The target is the SEC-C motif-containing protein from Carnobacterium.

Target sequence: MKRIVKYANALARLYGVVQFEKVVEIYNSQNKTKWTLEKAKIAIQADKEALEKDFIYLHRDWIVHETVLEEDTFDELVVNQQSKPFYIPEQDELLKRTNEFYEEETKEYLNLKEYITTKVVEGDSFIAEMISDDIRGHCLYGFSLDYALREFNFREVRFKSKEQMDKVAQLIIELANHTRIRENNGFTPAELHEQMIKSESSLSDKPVIKKVGRNDPCPCGSGKKYKKCCLNKV

Starting binder: SRLDEAARILREFGPDGFPDEIFEELLELLENGEVEEFAEVFRRFLDRQLRRAYRRFGFEDEAAVEELFKLRRLYDAIMRALR

Backbone model:
């Protein structure tokens, strides 16, 4: 498989949907041999069957991951991606994404897994890995802290204290903020927030998730301190 | 064997909760000793169920959430048996 076709594969996994023009742009920025759009279209179309075995499809003159077709999210994803910058990893890291199950082992993922392993499940590394991987799924697909925490409950894993539960919740939020999101063209919420700070005109649809302090205004909008309103209701 | 135990766990759970073709594919992969492909197929199915739960219900349908977590516990049990 030619390298530009591997780029089509990896970029469609990274962004969910990608135009041929963008594939050519990124490829040409990272390689000495340059491709024209027309040559690239021919090469990618010639490898259509191989791409489909890797769950990458040609759809409406775009290159799309199977999940976009299964869930009928093409239009929504394109709209959410508009006007956002593209995360473009270096070639070696990008091409790891030709593996469907490649996941970046971020510091935040490792921190969560280590805490679960050593403090929550007392050395059971198997269950710690299962819980950590499933929580990463919540961060990828539509984050809810409450449902991420249920991964412990359904496995009959109990927290030893409210303080331990709060620490795990903090680690999960850190993971969510450092998980790459297709709606952000591959940027994490934290990365996009940093770009927004550098440019007042660039706004992210994926805000940084922050822990609410006890004395902060309650996020429900009541005007009361969090400790006097919603704190203790979870 | 570990494969026999894994297959037994899957058979005892039964096809409920799976599309017909997925259950049969998973069982065939275990019976053929194709553990890596089994794990890949099962994980893709679980990821799809998680995505659908977020997209369709916002995790507000407790029956759908409970079914997702039954499948996750099944996966845990099978993968533990295969280690």
């Amino acid at each position: 498989m030619k390298r530009i076709v591997k780029y089509a594969n990896a970029l469609a996994r990274l962004y969910g949907v990608v135009q041929f023009e963008k594939v050519v742009e990124i490829y040409n920025s990272q390689n000495k041999t340059k491709w024209t759009l027309e040559k690239a279209k021919i090469a990618i179309q010639a490898d259509k069957e191989a791409l489909e075995k890797d769950f990458i499809y040609l759809h409406r003159d775009w290159i799309v991951h199977e999940t976009v077709l299964e869930e009928d999210t093409f239009d929504e994803l394109v709209v959410n991606q508009q006007s956002k910058p593209f995360y473009i990893p270096e070639q070696d890291e990008l091409l790891k994404r030709t593996n469907e199950f490649y996941e970046e082992e971020t510091k935040e993922y490792l921190n969560l897994k280590e805490y679960i392993t050593t403090k929550v499940v007392e050395g059971d590394s198997f269950i710690a890995e299962m819980i950590s991987d499933d929580i990463r799924g919540h961060c990828l697909y539509g984050f809810s802290l409450d449902y991420a925490l249920r991964e412990f409950n359904f496995r009959e894993v109990r927290f030893k204290s409210k303080e331990q539960m709060d620490k795990v919740a903090q680690l999960i939020i850190e993971l969510a903020n450092h998980t790459r999101i297709r709606e952000n063209n591959g940027f994490t919420p934290a990365e996009l927030h940093e770009q927004m700070i550098k440019s007042e005109s660039s706004l992210s649809d994926k805000p940084v998730i922050k822990k609410v302090g006890r004395n902060d205004p309650c996020p429900c909008g009541s005007g009361k301190k969090y400790k006097k309103c919603c704190l203790n209701k979870v | 064997s570990r494969l026999d135990e894994a297959a037994r766990i899957l058979r005892e759970f039964g096809p409920d909760g799976f599309p017909d073709e997925i259950f049969e594919e998973l069982l065939e992969l275990l019976e053929n000793g194709e553990v890596e492909e089994f794990a890949e197929v099962f994980r893709r199915f679980l990821d799809r169920q998680l995505r659908r739960a977020y997209r369709r219900f916002g995790f507000e349908d407790e029956a759908a959430v409970e079914e997702l977590f039954k499948l996750r516990r099944l996966y845990d049990a099978i993968m533990r048996a295969l280690r």

Every structure and every change in binding described here is predicted, not measured.

The first step mutates the binder with L50M, G58Y, F59M and D76V. L50 in helix 3 lies against the target's G137, H138 and Y141, loop residues G58 and F59 sit by its Y147, and D76 in helix 4 pairs with its R155. When these are introduced, the predicted complex is weaker. M50 keeps its neighbours, but the pose shifts, Y58 and M59 make no lasting contact, and V76 gives up the salt bridge. Any of these could contribute.

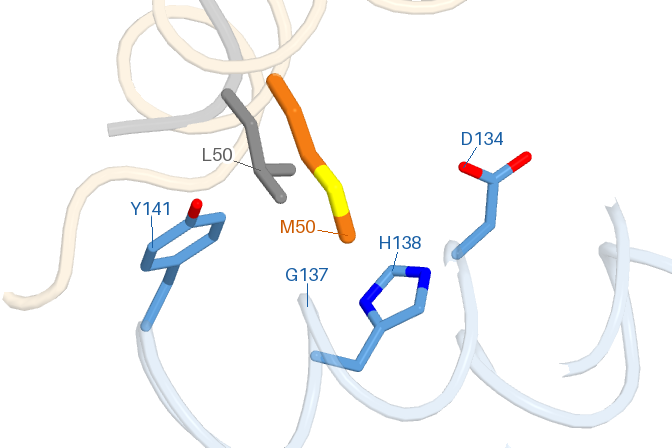
L50M beside target D134, G137, H138 and Y141, with the old side chain gray, the new one orange and the target blue. Here and below, any dashes link polar atoms that lie close in one sampled model; the text follows the consensus of the predictions, so the two can differ.

Next come F69I and D76E in helix 4, where F69 covers the target's R150, E151 and F154. It would seem that the pair leaves predicted affinity lower. E76 still reaches target R155, while I69 touches only F154, so losing the broad ring is the likelier cost.

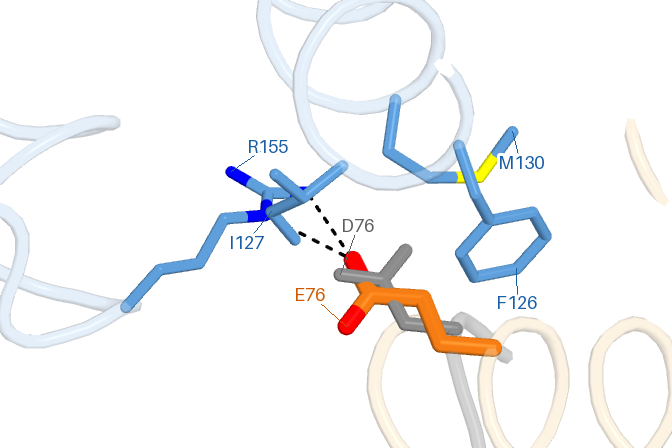
D76E with target F126, I127, M130 and R155.

E40V, L50K and R80Q alter a contact with target F101, the leucine against Y141, and a salt bridge to D124, respectively. With these, the binder may well bind far less avidly, as modelled. No reliable complex emerges. Putting a charge in the leucine's snug site is one possible cause.

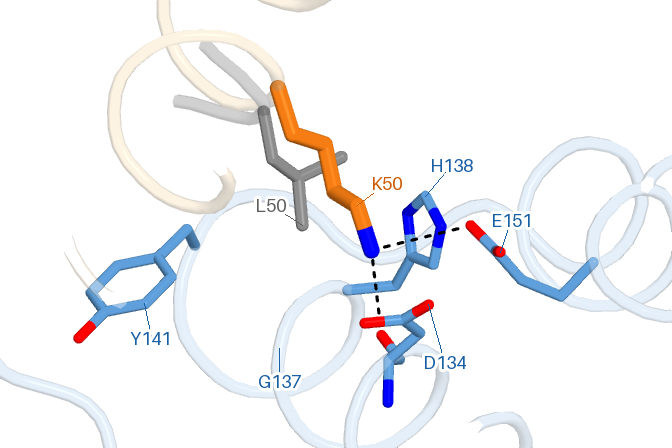
L50K among target D134, G137, H138, Y141 and E151.

F59W enlarges the loop residue touching target H138 and Y147, and R83Q changes the C-terminal residue beside target F126. When both are introduced, the modelled complex is tighter, and this becomes the parent sequence. Q83 stays on F126 and W59 has no stable partner in this model, so the contacts don't explain the gain.

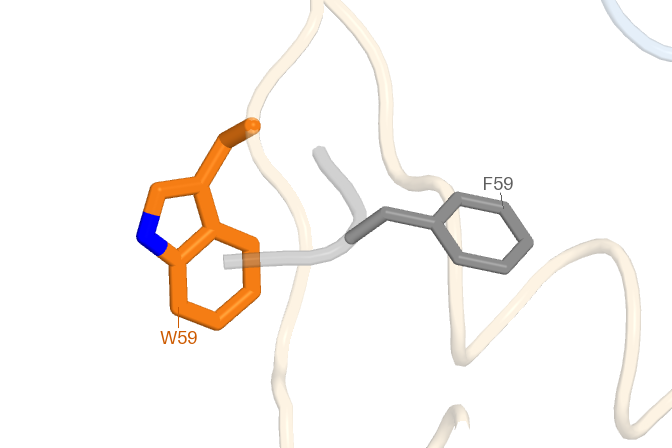
F59W, with the old binder laid onto the new pose and no target residue close enough to draw.

The next step combines E40K, R43K, E60K and R73K. Binder E40 and R43 lie by target F101, R73 rests on F154, and E60 has no regular partner. It would seem that these leave computed affinity about where it was. K43 pairs with target D134, while K40 and K73 keep the old contacts, suggesting tolerant positions. None is kept.

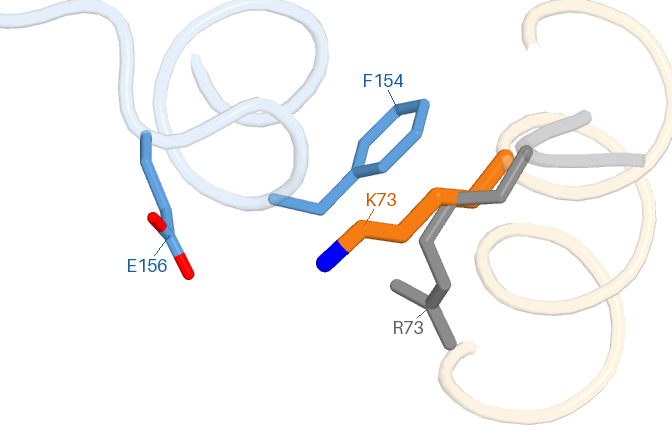
R73K near target F154 and E156.

D47F, Y54F and E60P follow. In helix 3, D47 hydrogen-bonds to target Y141 and Y54 leans on H138 and Y147. With these, the binder is expected to bind far less avidly. F54 keeps its neighbours and P60 reaches Y147, but F47 loses Y141, so that missing polar contact is a reasonable suspect.

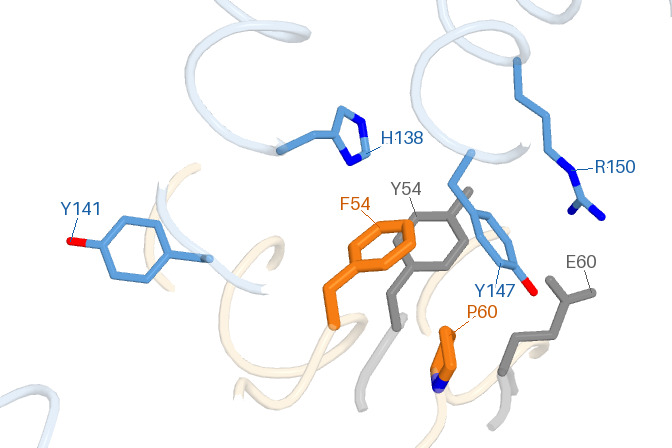
Y54F and E60P with target H138, Y141, Y147 and R150.

Now take R44L, L50I, E60L and R72K. R44 lies on the target's F55 and F101, L50 on its Y141, and R72 in helix 4 bridges its D134 and E151. When these are introduced, the predicted complex is much weaker. The binder finds no dependable placement, and with three interface residues changed, the cause can't be singled out.

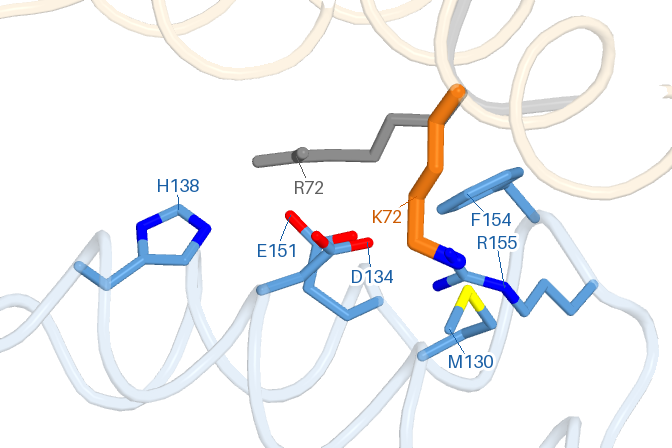
R72K laid onto the earlier design's pose, near target D134, H138, E151 and R155.

D16E and D20P sit away from the interface, in helices 1 and 2, while Y54S removes the ring touching target H138 and Y147. It would seem that the trio leaves predicted affinity higher, and it becomes the parent sequence. S54 sits against target G142, and binder R55 now hydrogen-bonds to the backbone of target L140 and Y141. A small residue may let the helix settle closer, though the distant mutations could also help.

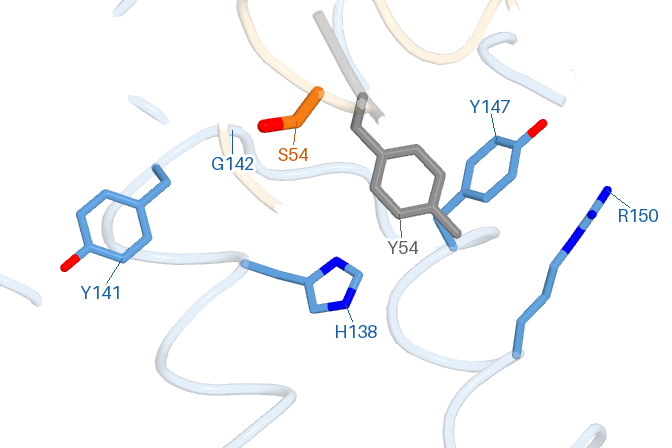
Y54S with target H138, Y141, G142 and Y147.

F13K, E40K, S54F and R55V come next. F13 is off the interface, E40 touches target F101, S54 touches G142, and R55 holds both E71 and the nearby backbone. With these, the binder may well bind far less avidly in the model. F54 contacts target Y141 and G142, but valine can replace neither the arginine's salt bridge nor its hydrogen bonds, which probably matters.

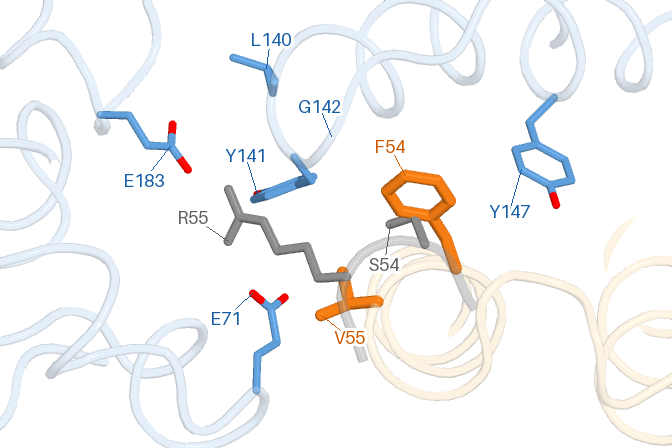
R55V and S54F near target E71, L140, Y141 and G142.

In R43K, R56K and L68Y, only R43 starts with a partner, target F101. When these are introduced, the computed complex is essentially no different, and the parent sequence stays. K43 pairs with target D133 and Y68 hydrogen-bonds to E151, but binder R72 loses E151, so gains and losses may cancel.

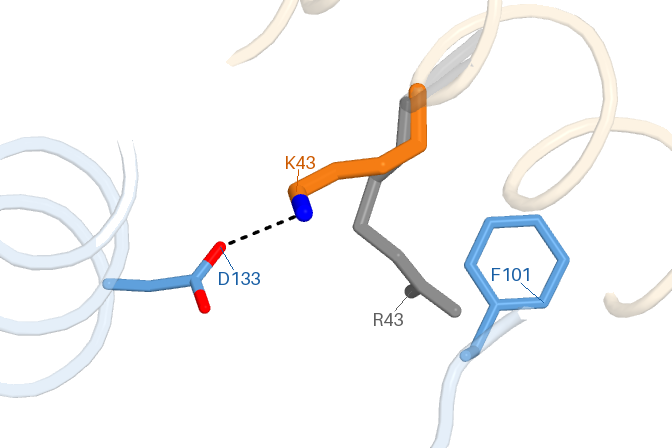
R43K with target F101 and D133.

E40Y, L50A and R72H change the residues on target F101, on G137, H138 and Y141, and on D134 and E151, respectively. It would seem that they leave predicted affinity far lower. Y40 adds target E100, but A50 reaches only Y141 and H72 only D134. Thinner contact in the middle of the interface is the likely problem.

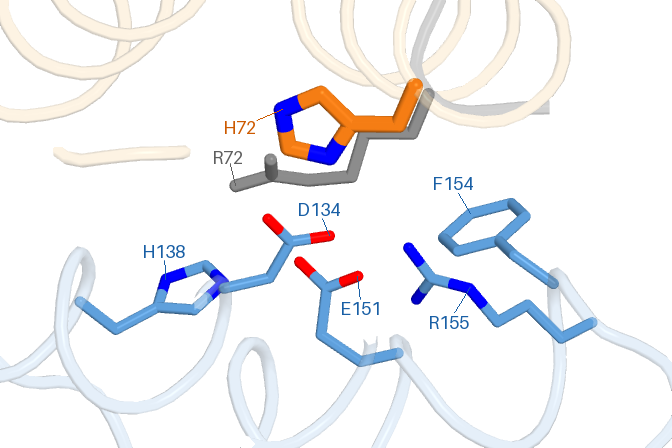
R72H among target D134, H138, E151, F154 and R155.

R44L, D76S and Q83E follow. R44 here pairs with target E66 and E100, D76 with R155, and Q83 touches F126. With these, the binder is predicted to bind far less avidly. No trustworthy complex forms, plausibly because salt bridges disappear at both ends of the interface.

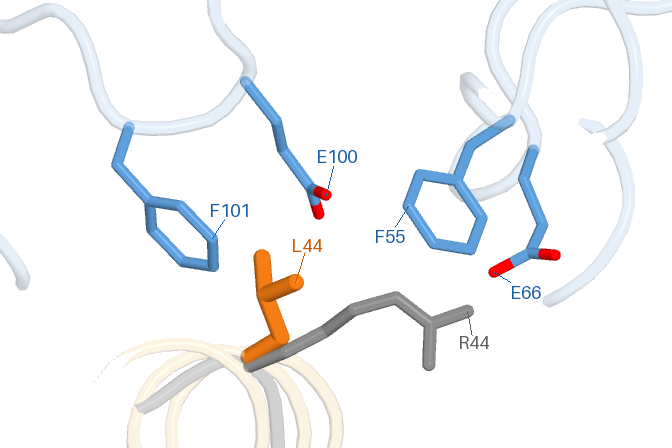
R44L laid onto the earlier design's pose, near target F55, E66, E100 and F101.

L68Y returns alongside R72N, replacing a leucine without a partner and the arginine bridging target D134 and E151. When both are introduced, the modelled complex is about as tight as before, and neither is kept. N72 hydrogen-bonds to both acids and Y68 to E151, suggesting that position 72 can do without a charge.

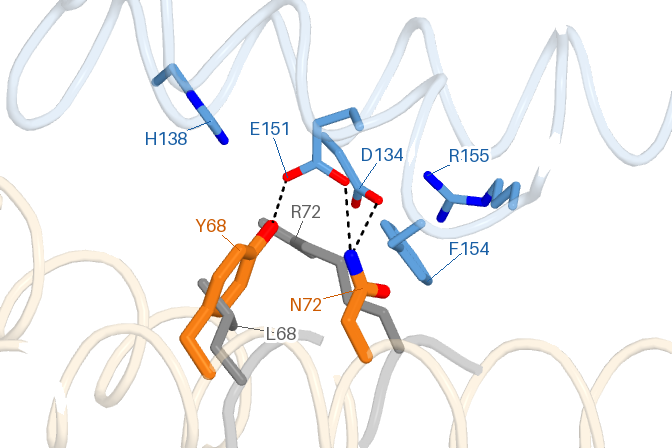
R72N and L68Y with target D134, H138, E151 and F154.

Next are R43K, W59H, R80F and Q83K. In the current parent's model, W59 nestles against target H138, S144 and Y147. R43 touches target F101, R80 pairs with D124, and Q83 touches F126. It would seem that the set leaves computed affinity far lower. K43 finds D133, but H59 disengages, F80 loses the salt bridge, and binder R55 loses its bonds to the target backbone. The smaller ring may fail to anchor the loop.

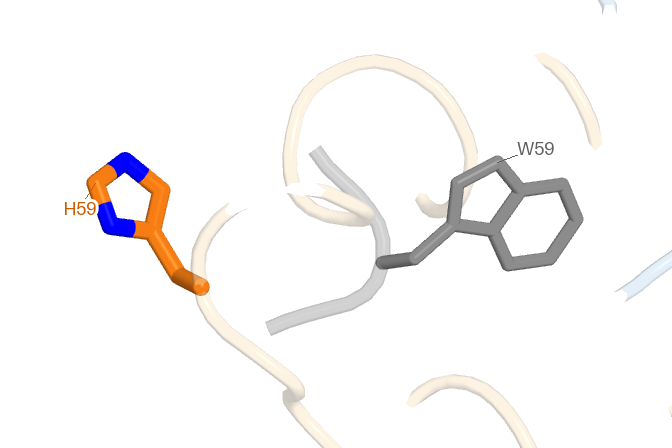
W59H, with the old binder laid onto the new pose and no target residue near enough to draw.

E40K, L46K, R56K and R72N come together next. E40 touches target F101 and R72 bridges D134 and E151, while L46 and R56 in helix 3 have no partner. With these, the binder may well bind more avidly, as predicted, and it becomes the parent sequence. K46 forms a salt bridge to target D134, and N72 hydrogen-bonds to both acids. The other three mutations each appeared in neutral steps, so K46 is a plausible contributor, though it is never tested alone.

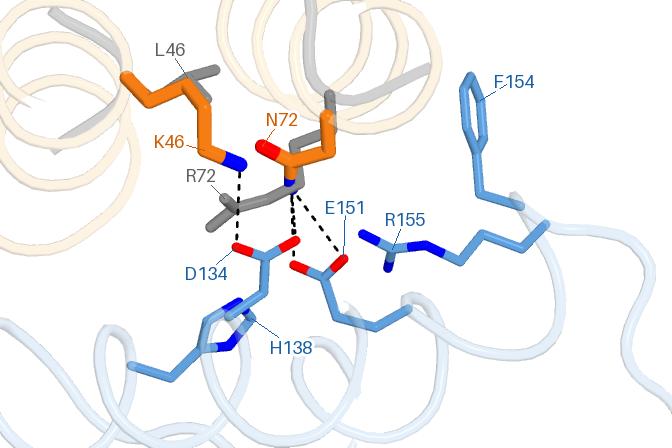
R72N and L46K with target D134, H138 and E151.

L50M and S54F revisit the neighbours of target Y141 and G142. When they are introduced, the predicted complex is weaker. M50 keeps its contacts and F54 gains some, but binder R51 loses its salt bridge to target E70, and R55 its bond to the Y141 backbone. Extra bulk may disturb those arginines.

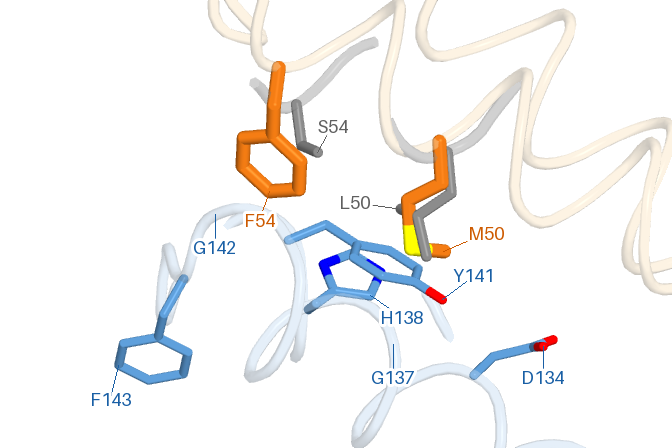
L50M and S54F against target G137, H138, Y141 and G142.

V65I and R80W change helix 4 residues that touch target Y147 and, for R80, D124 and F126. It would seem that they leave modelled affinity about where it was, so neither is kept. I65 stays on Y147 and W80 on F126, where ring packing may offset the lost salt bridge.

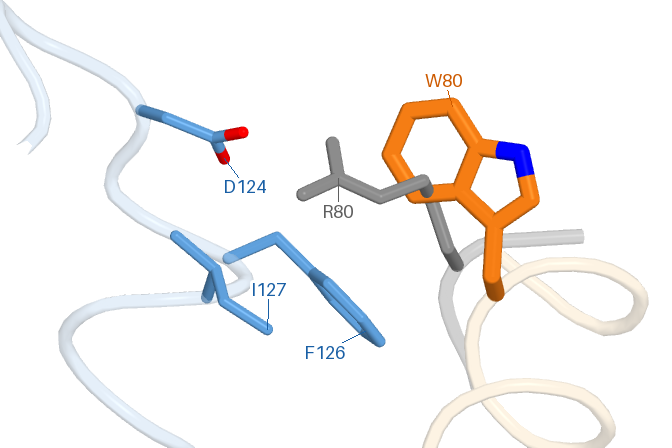
R80W beside target D124, F126 and I127.

The best design overall carries D16E, D20P, E40K, L46K, Y54S, R56K, F59W, R72N and R83Q, and is predicted to bind far better than the start.

Final binder: SRLDEAARILREFGPEGFPPEIFEELLELLENGEVEEFAKVFRRFKDRQLRRASRKFGWEDEAAVEELFKLNRLYDAIMRALQ

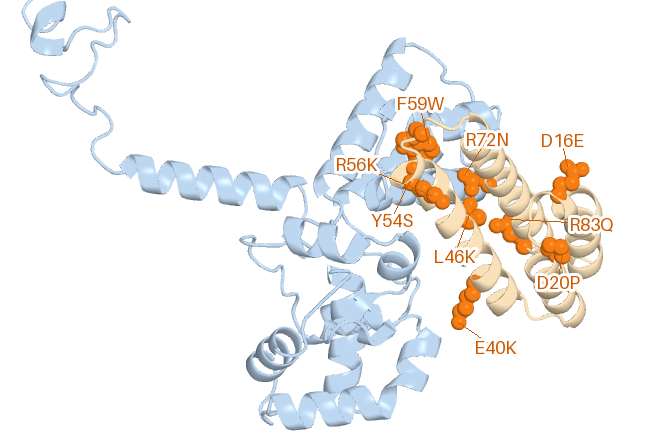
The final complex, with the target pale blue, the binder pale orange and the changed side chains as orange spheres.

The predictions favor a binder that grips the target's G137 to Y147 stretch, with leucine at binder position 50, aspartate at 47, a small serine at 54, arginine at 55 and tryptophan at 59. Around this centre they favor positive side chains facing target acids: R44 to E100, K46 to D134, and R48 and R51 to the E70 and E71 patch. Along helix 4, they favor an aromatic ring at 69 over target F154, a residue at 72 that bonds to both D134 and E151 (asparagine or arginine), and an acid at 76 facing R155. Binder positions 40, 43, 56 and 80 look more forgiving.

The changes to avoid are replacing L50, putting phenylalanine at 54, shrinking the rings at 59 or 69, and trading R44, D47 or R55 for hydrophobic residues. Each was tested only alongside other mutations, so these preferences remain inferences.